Annotated design walk-through: a minibinder against a DUF722 domain-containing protein

The target is a DUF722 domain-containing protein from Eubacteriales, and the binder is a minibinder of 71 residues.

Target sequence: MINEEVKEIEKALYKYSEISTKINFINKEIEILKNEYEGCRGITYNEKESATNKFNSSVENEVIYRERELLRLNRELNRVNRFKNIMELCINNLYGADKRVIELRYLTKEKLTWNQIATRVSYSEDYCRKNIRARAINKIIIFLKNSNLNIYKYI

Starting binder sequence: SLALLIEFLRNLGRGDRAVEELLADAEEVAAEGDEEDIAEARRAIIRVAKQMAENRGSDFLEELEEEEEEQ

A model of the two together, with the target as the first chain:
């Protein structure tokens, strides 16, 4: 019910904290595929004199395989980038204690405990965990609805 | 358009299984992809068709260059 929407936004916040690493990994895979193809093209020259559709088909199959993998990786990269952009709009719609609590709990590499967060924002641990978090996440939910943005397509 | 490129390569591929698998992926992009996905799928099909043209002849390459310019 209402708790399920909160849990989905929490999952999205945690996913966003890892987004730079995921983008870097996808770009590395794309780079590897592009370099692999260039090496493969150089190897097939000596088969030219026996020129049959069999030899041409082998080269074509390798190009096709590479293009299928590049298409898959580029689609994933595009989805991840769109997710990143939507989450940045959500987070930038927050301010004050709401934004700081979200940043400290979900977005930094070293995610703080509720006690540490409470000290930083000068509220009780219980108030940060129960009230500020719920209020901040509800603002994100309202923002997504008012902006007609569907984050679920990109999770 | 991506749909025209898909049918162009399908006819050129003459039932080749690897070509059909790529085209199935491209059909998913046509149905579900955004503008960047579609643009990348068009480039992928063109790159495959260019490799096939290098293996086959100038008439085919000329037709492919016309499709690329319509982009």
């Amino acid at each position: 019910m209402i708790n399920e929407e909160v849990k989905e936004i929490e999952k999205a916040l945690y996913k966003y904290s890892e987004i730079s690493t995921k983008i870097n990994f996808i770009n590395k895979e794309i780079e590897i595929l592009k370099n692999e193809y260039e090496g493969c093209r150089g190897i097939t020259y000596n088969e030219k004199e026996s020129a049959t559709n069999k030899f041409n088909s082998s080269v074509e199959n390798e190009v096709i395989y590479r293009e299928r993998e590049l298409l898959r990786l580029n689609r994933e990269l595009n989805r991840v980038n769109r997710f990143k952009n939507i989450m940045e709009l959500c987070i930038n719609n927050l301010y004050g204690a709401d934004k700081r609590v979200i940043e400290l709990r979900y977005l930094t590499k070293e995610k703080l405990t509720w006690n540490q967060i409470a000290t930083r924002v000068s509220y009780s641990e219980d108030y940060c965990r129960k009230n500020i978090r719920a209020r901040a996440i509800n603002k994100i939910i309202i923002f997504l609805k008012n902006s007609n943005l569907n984050i679920y397509k990109y999770i | 358009s991506l749909a025209l490129l898909i049918e162009f390569l399908r006819n050129l591929g003459r039932g080749d299984r690897a070509v059909e698998e790529l085209l199935a992926d491209a059909e998913e992009v046509a149905a579900e992809g955004d503008e960047e996905d579609i643009a990348e799928a068009r480039r992928a099909i063109i790159r495959v068709a260019k490799q096939m043209a290098e293996n086959r002849g100038s008439d085919f390459l000329e037709e492919l260059e016309e499709e690329e310019e319509e982009q």

Every structure and outcome below is a prediction model's reading of the interface, computed and never measured in a lab.

The first candidate carries a single edit, Asp37Asn, in the binder's helix 3, and its computed binding goes up. In the starting design, Asp37 packs against the target's Arg75 and hydrogen-bonds to the target's Asn78. Asn37 does both as well, so its own contacts don't explain the gain. Elsewhere, the binder's Ala41 now packs on the target's Leu71, and the binder's Asn55 packs on the target's Glu60. These extra contacts may contribute. Asp37Asn is carried forward, and this design becomes the template.

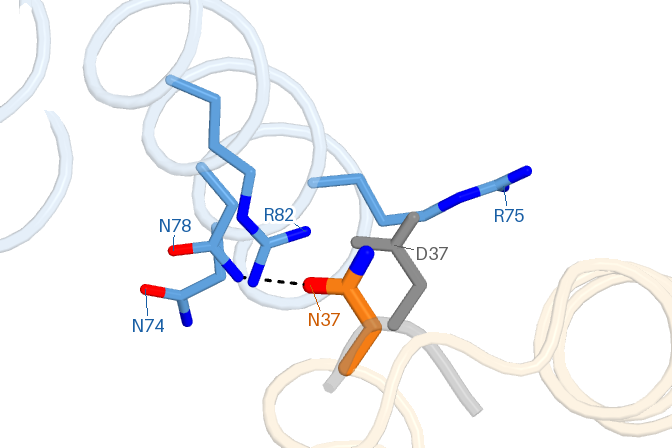
Asp37Asn in close-up, with the old side chain in gray, the new one in orange, and the target's Asn74, Arg75, Asn78 and Arg82 in blue. Dashes in these pictures mark polar contacts in a single prediction; the text counts only contacts that most of the models share.

The next candidate makes the edit Met52Phe, further along helix 3, and computed binding stays about level. Met52 packs on the target's Glu60. Phe52 keeps that contact and also reaches the target's Ile64. A larger, aromatic side chain evidently fits here, but the added nonpolar contact brings no predicted benefit. The template stays as it was.

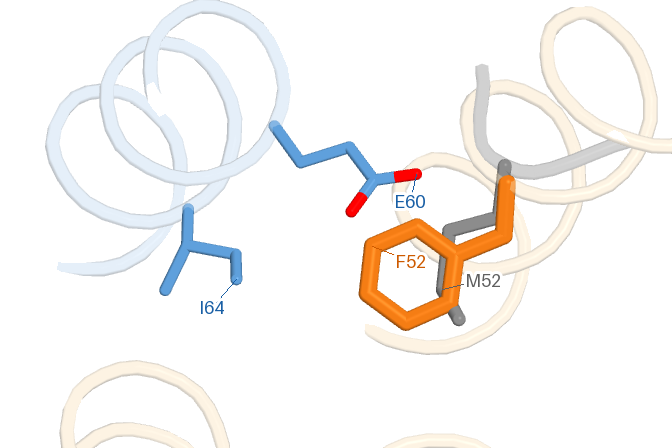
Met52Phe in close-up, with the target's Glu60 and Ile64.

Two edits come together in the next candidate, Asn37Tyr + Met52Arg, and computed binding goes down sharply. In the template, Asn37 packs on the target's Arg75 and hydrogen-bonds to its Asn78, while Met52 packs on its Glu60. With both edits in place, the model can't settle either new side chain with confidence, so there are no reliable new contacts to interpret. Tyrosine is much bulkier than asparagine, and crowding is one possible reason, but the pair can't be separated. The template is kept.

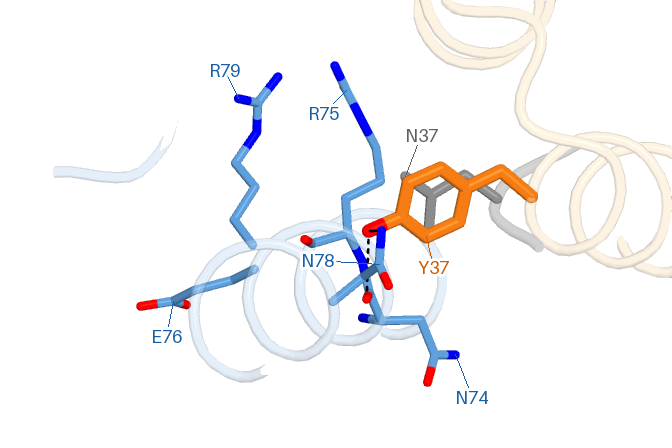
Asn37Tyr in close-up, with the target's Asn74, Arg75, Glu76, Asn78 and Arg79.

In the next candidate the edit is Glu54Arg, also in helix 3, and computed binding hardly moves. Glu54 forms a salt bridge with the target's Arg41. Arginine carries the same charge as Arg41, so the salt bridge is lost, and Arg54 finds no steady partner on the target. The flat result suggests that this salt bridge adds little to the prediction. The edit is not carried forward.

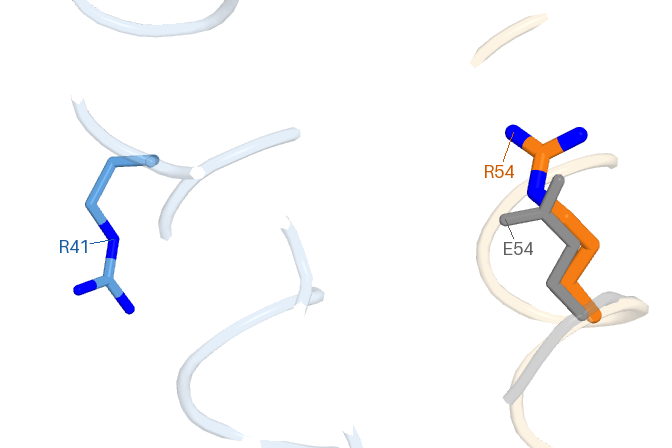
Glu54Arg in close-up, with the target's Arg41.

The next candidate pairs an edit in helix 2 with one in a loop, Glu21Ala + Ser58Glu, and computed binding is essentially unchanged. Glu21 packs on the target's Arg68 and forms a salt bridge with it. Ala21 has no charge, so only the packing survives. Position 58 has no steady contact with the target either before or after. The template remains in place.

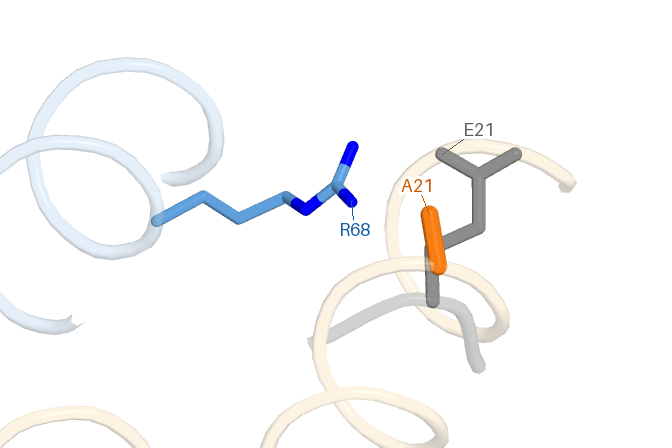
Glu21Ala, from the candidate that also carries Ser58Glu, with the target's Arg68.

Glu21Ala is then tried alone, and again computed binding stays level. The contacts change in the same way: the salt bridge to the target's Arg68 disappears and some packing remains. With no second edit to hide an effect, this candidate suggests that the charge at position 21 is dispensable in the prediction. One possible reason is that the binder's Asp25 also pairs with Arg68. The template does not change.

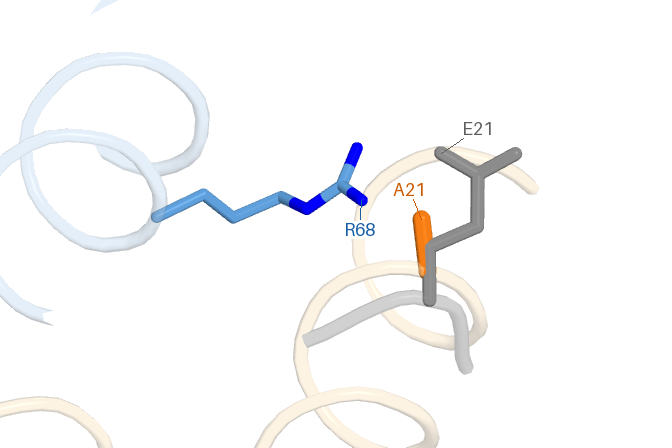
Glu21Ala as a single edit, with the target's Arg68.

The next edit, Asp34Glu, sits in the loop between helices 2 and 3, and it leaves computed binding about where it was. Asp34 forms a salt bridge with the target's Arg82. Glu34 keeps the salt bridge and packs on Arg82 too. Glutamate has the same charge on a slightly longer side chain, which fits with so small a change. The template is retained.

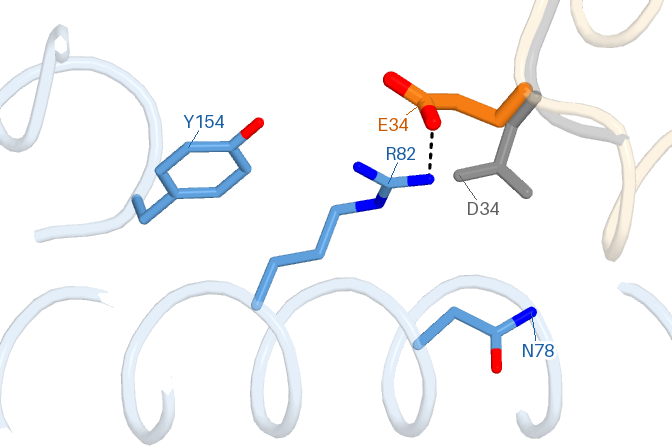
Asp34Glu in close-up, with the target's Asn78, Arg82 and Tyr154.

Arg47Tyr, in helix 3, is the edit in the next candidate, and computed binding shows no clear change. Arg47 packs on the target's Tyr37 and Glu67 and forms a salt bridge with Glu67. Tyr47 gives up the salt bridge, keeps both packing contacts and adds one with the target's Val63. The new aromatic contact may offset the lost charge pairing. The template is still the design with Asp37Asn alone.

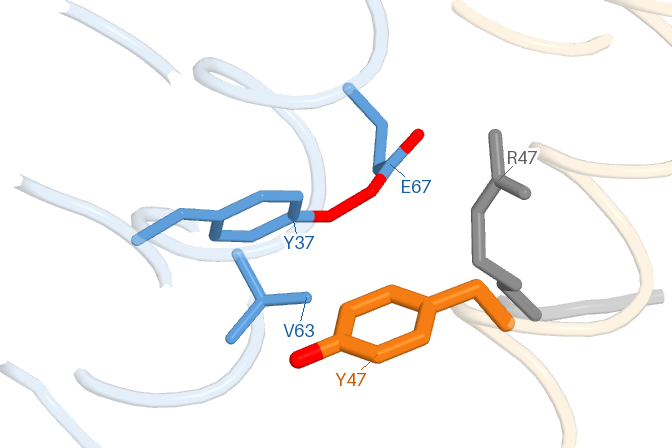
Arg47Tyr in close-up, with the target's Tyr37, Val63 and Glu67.

The next candidate combines Ala18Gly in helix 2 with Glu36Leu in helix 3, and computed binding goes up. Ala18 packs on the target's Ile64, whereas Gly18, with no side chain beyond hydrogen, makes only slight contact with Ile64 and Arg68. Glu36 has a salt bridge with the target's Arg82; Leu36 trades it for packing on the target's Asn78. Around them, the binder's Val19 gains packing on Ile64 and its Gln51 on Glu60, while Val29 loses Leu71 and Ala44 loses Glu67. The small glycine may let neighboring residues sit closer, but neither edit can be credited separately. Both are carried forward, and the template now has Ala18Gly, Glu36Leu and Asp37Asn.

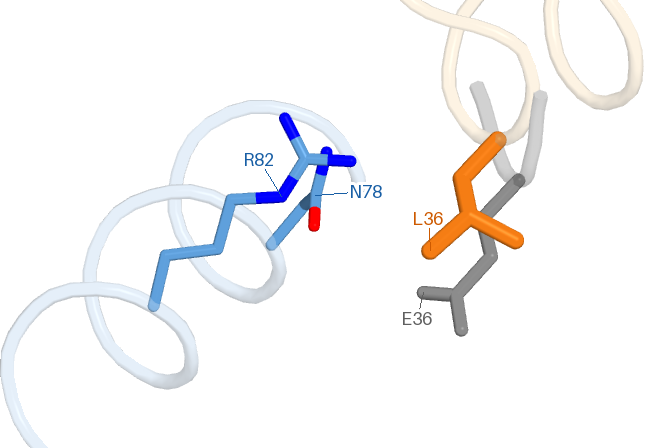
Glu36Leu, from the candidate that also carries Ala18Gly, with the target's Asn78 and Arg82.

On this new template, Glu32Lys + Glu40Arg sends computed binding down sharply. Glu32, in helix 2, has a salt bridge with the target's Arg75, and Lys32 has no steady contact with the target. Glu40, in helix 3, packs on and hydrogen-bonds to the target's Asn74; Arg40 keeps the packing but moves its hydrogen bond to Asn78. The binder's Leu36 also loses its packing on Asn78, and Asn37 its packing on Arg75. Putting two positive charges near an arginine-rich surface is a likely problem, though the share of each edit is unknown. The template stands.

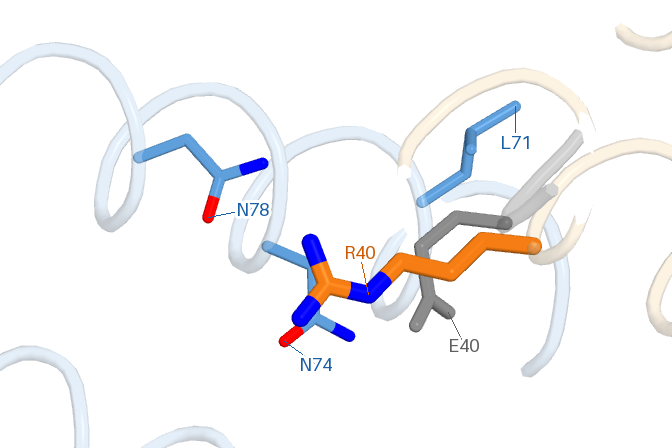
Glu40Arg, from the candidate that also carries Glu32Lys, with the target's Leu71, Asn74 and Asn78.

Glu21Ala returns in the next candidate with a new partner, Glu21Ala + Asn55Asp, and computed binding is about the same. Ala21 again loses the salt bridge to the target's Arg68 but still packs on it. Asn55 hydrogen-bonds to the backbone of the target's Asn56 and to Glu60, and packs on both. Asp55 keeps only the packing on Glu60, and its negative charge now lies near another one. The binder's Val19 also loses its packing on Ile64. These losses would suggest a penalty, and the contacts don't explain why none appears. The template is unchanged.

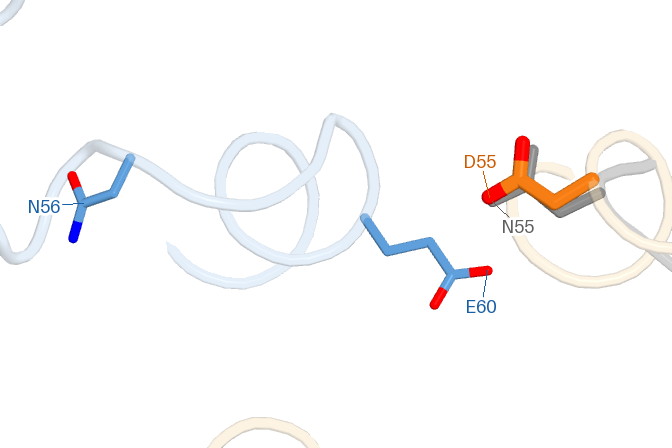
Asn55Asp, from the candidate that also carries Glu21Ala, with the target's Asn56 and Glu60.

Next come two edits in helix 2, Gly18Ala + Glu21Pro, and computed binding again holds steady. Ala18 makes only slight contact with the target's Asn61 and Ile64, much as Gly18 does with Ile64 and Arg68. Pro21 loses the salt bridge to Arg68 and keeps the packing. The binder's Asp16 also comes near the target's Glu60, which has the same charge. Proline is usually a poor fit within a helix, yet no cost shows here. The template keeps Gly18 and Glu21.

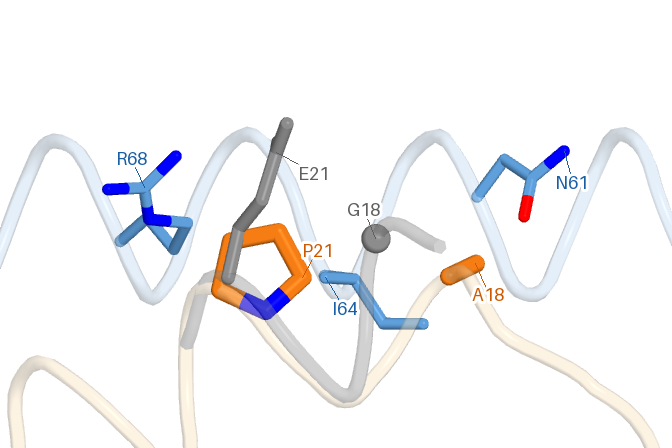
Glu21Pro + Gly18Ala in close-up, with the target's Asn61, Ile64 and Arg68.

The next candidate, Glu21Lys + Glu28Asp, alters two acidic positions in helix 2, and computed binding is little changed. Lys21 still packs on the target's Arg68, but a salt bridge has become a pair of like charges. Glu28 has a salt bridge with the target's Arg75, and the shorter Asp28 only grazes it. The remaining acidic residues nearby may compensate. Neither edit is adopted.

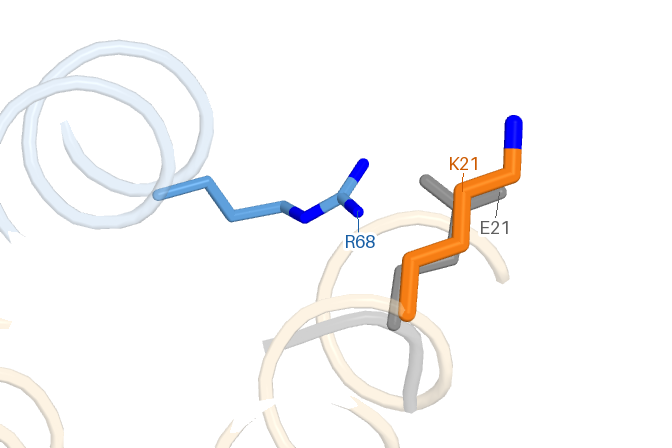
Glu21Lys, from the candidate that also carries Glu28Asp, with the target's Arg68.

Met52Phe is then retried on the current template, and computed binding once more stays level. As before, Phe52 keeps the packing on the target's Glu60 and adds Ile64. The extra nonpolar contact brings no predicted advantage on either template, so Met52 stays.

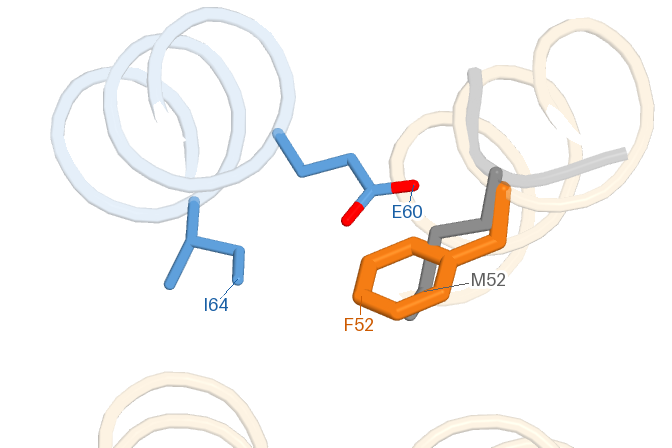
Met52Phe on the current template, with the target's Glu60 and Ile64.

In the next candidate the edits are Glu32Tyr in helix 2 and Arg56Leu in helix 3, and computed binding goes down sharply. Glu32 has a salt bridge with the target's Arg75, which uncharged tyrosine cannot form. Arg56 has no steady contact with the target. Neither new side chain is placed with confidence. Losing the charge at position 32 is a plausible cause, but the two edits are not separated. The template is kept.

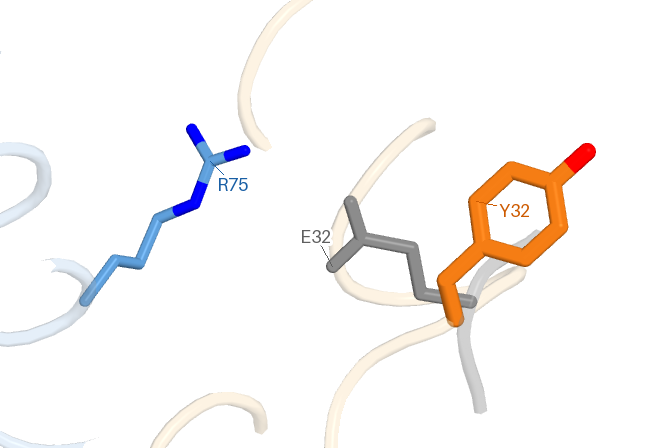
Glu32Tyr, from the candidate that also carries Arg56Leu, with the target's Arg75.

The last candidate makes the edit Val19Ala in helix 2, and computed binding stays about the same. Val19 packs on the target's Ile64; the smaller Ala19 makes only slight contact with it, and the binder's Asp16 comes near the like-charged Glu60. The Val19 contact therefore seems to matter little by itself. The template is not replaced.

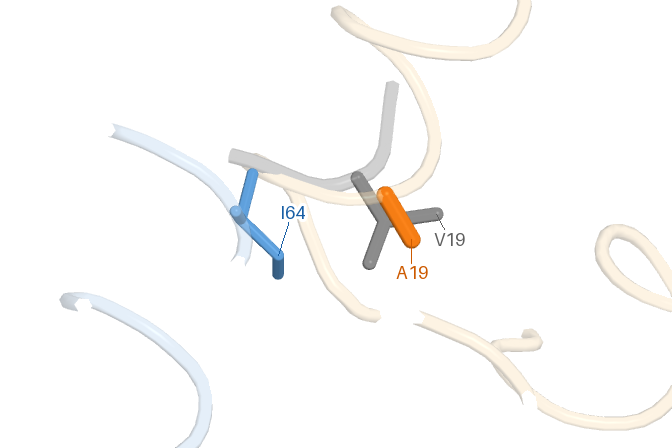
Val19Ala in close-up, with the target's Ile64.

The best design overall is therefore the template with Ala18Gly, Glu36Leu and Asp37Asn. Its computed binding is far better than that of the starting design, and its predicted interface is confident.

Final binder sequence: SLALLIEFLRNLGRGDRGVEELLADAEEVAAEGDELNIAEARRAIIRVAKQMAENRGSDFLEELEEEEEEQ

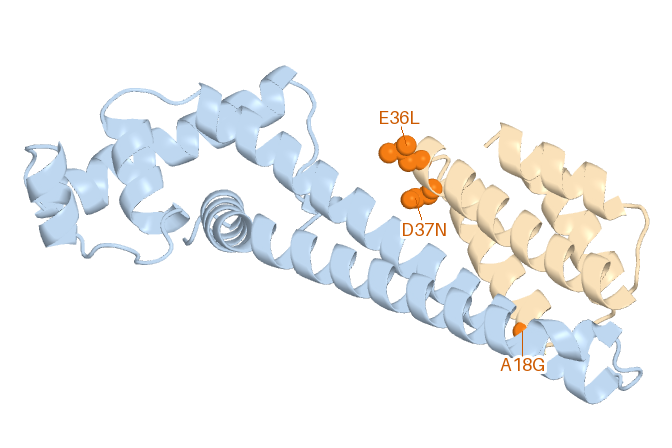
The whole final complex, with the target in pale blue, the binder in pale orange, and the side chains that differ from the start shown as orange spheres.

What the predictions favor is a two-helix binder surface that matches a charged, helical target face. Along helix 2, acidic side chains at 21, 25, 28 and 32 meet the target's Arg68 and Arg75. They are not equally important: position 21 tolerates alanine, while both candidates that replace Glu32 fall sharply, each with a second edit present. Keeping Glu32 is the cautious choice. In the loop, an acid at 34 suits Arg82, and aspartate and glutamate do equally well.

On helix 3, asparagine at 37 is favored over aspartate, and a small polar side chain there can meet Arg75 and Asn78. Leucine at 36 belongs to a favorable pair with Gly18, so its own value is unproven. Glu40 pairs with Asn74, and Val48 and Gln51 pack nearby, though the last two are never tested. Position 52 accepts methionine or phenylalanine, and position 47 accepts arginine or tyrosine.

The things to avoid are added positive charge at 32 and 40 together, and tyrosine at 37 combined with arginine at 52. More broadly, an extra contact, or a lost salt bridge at the edge, often leaves the prediction unmoved.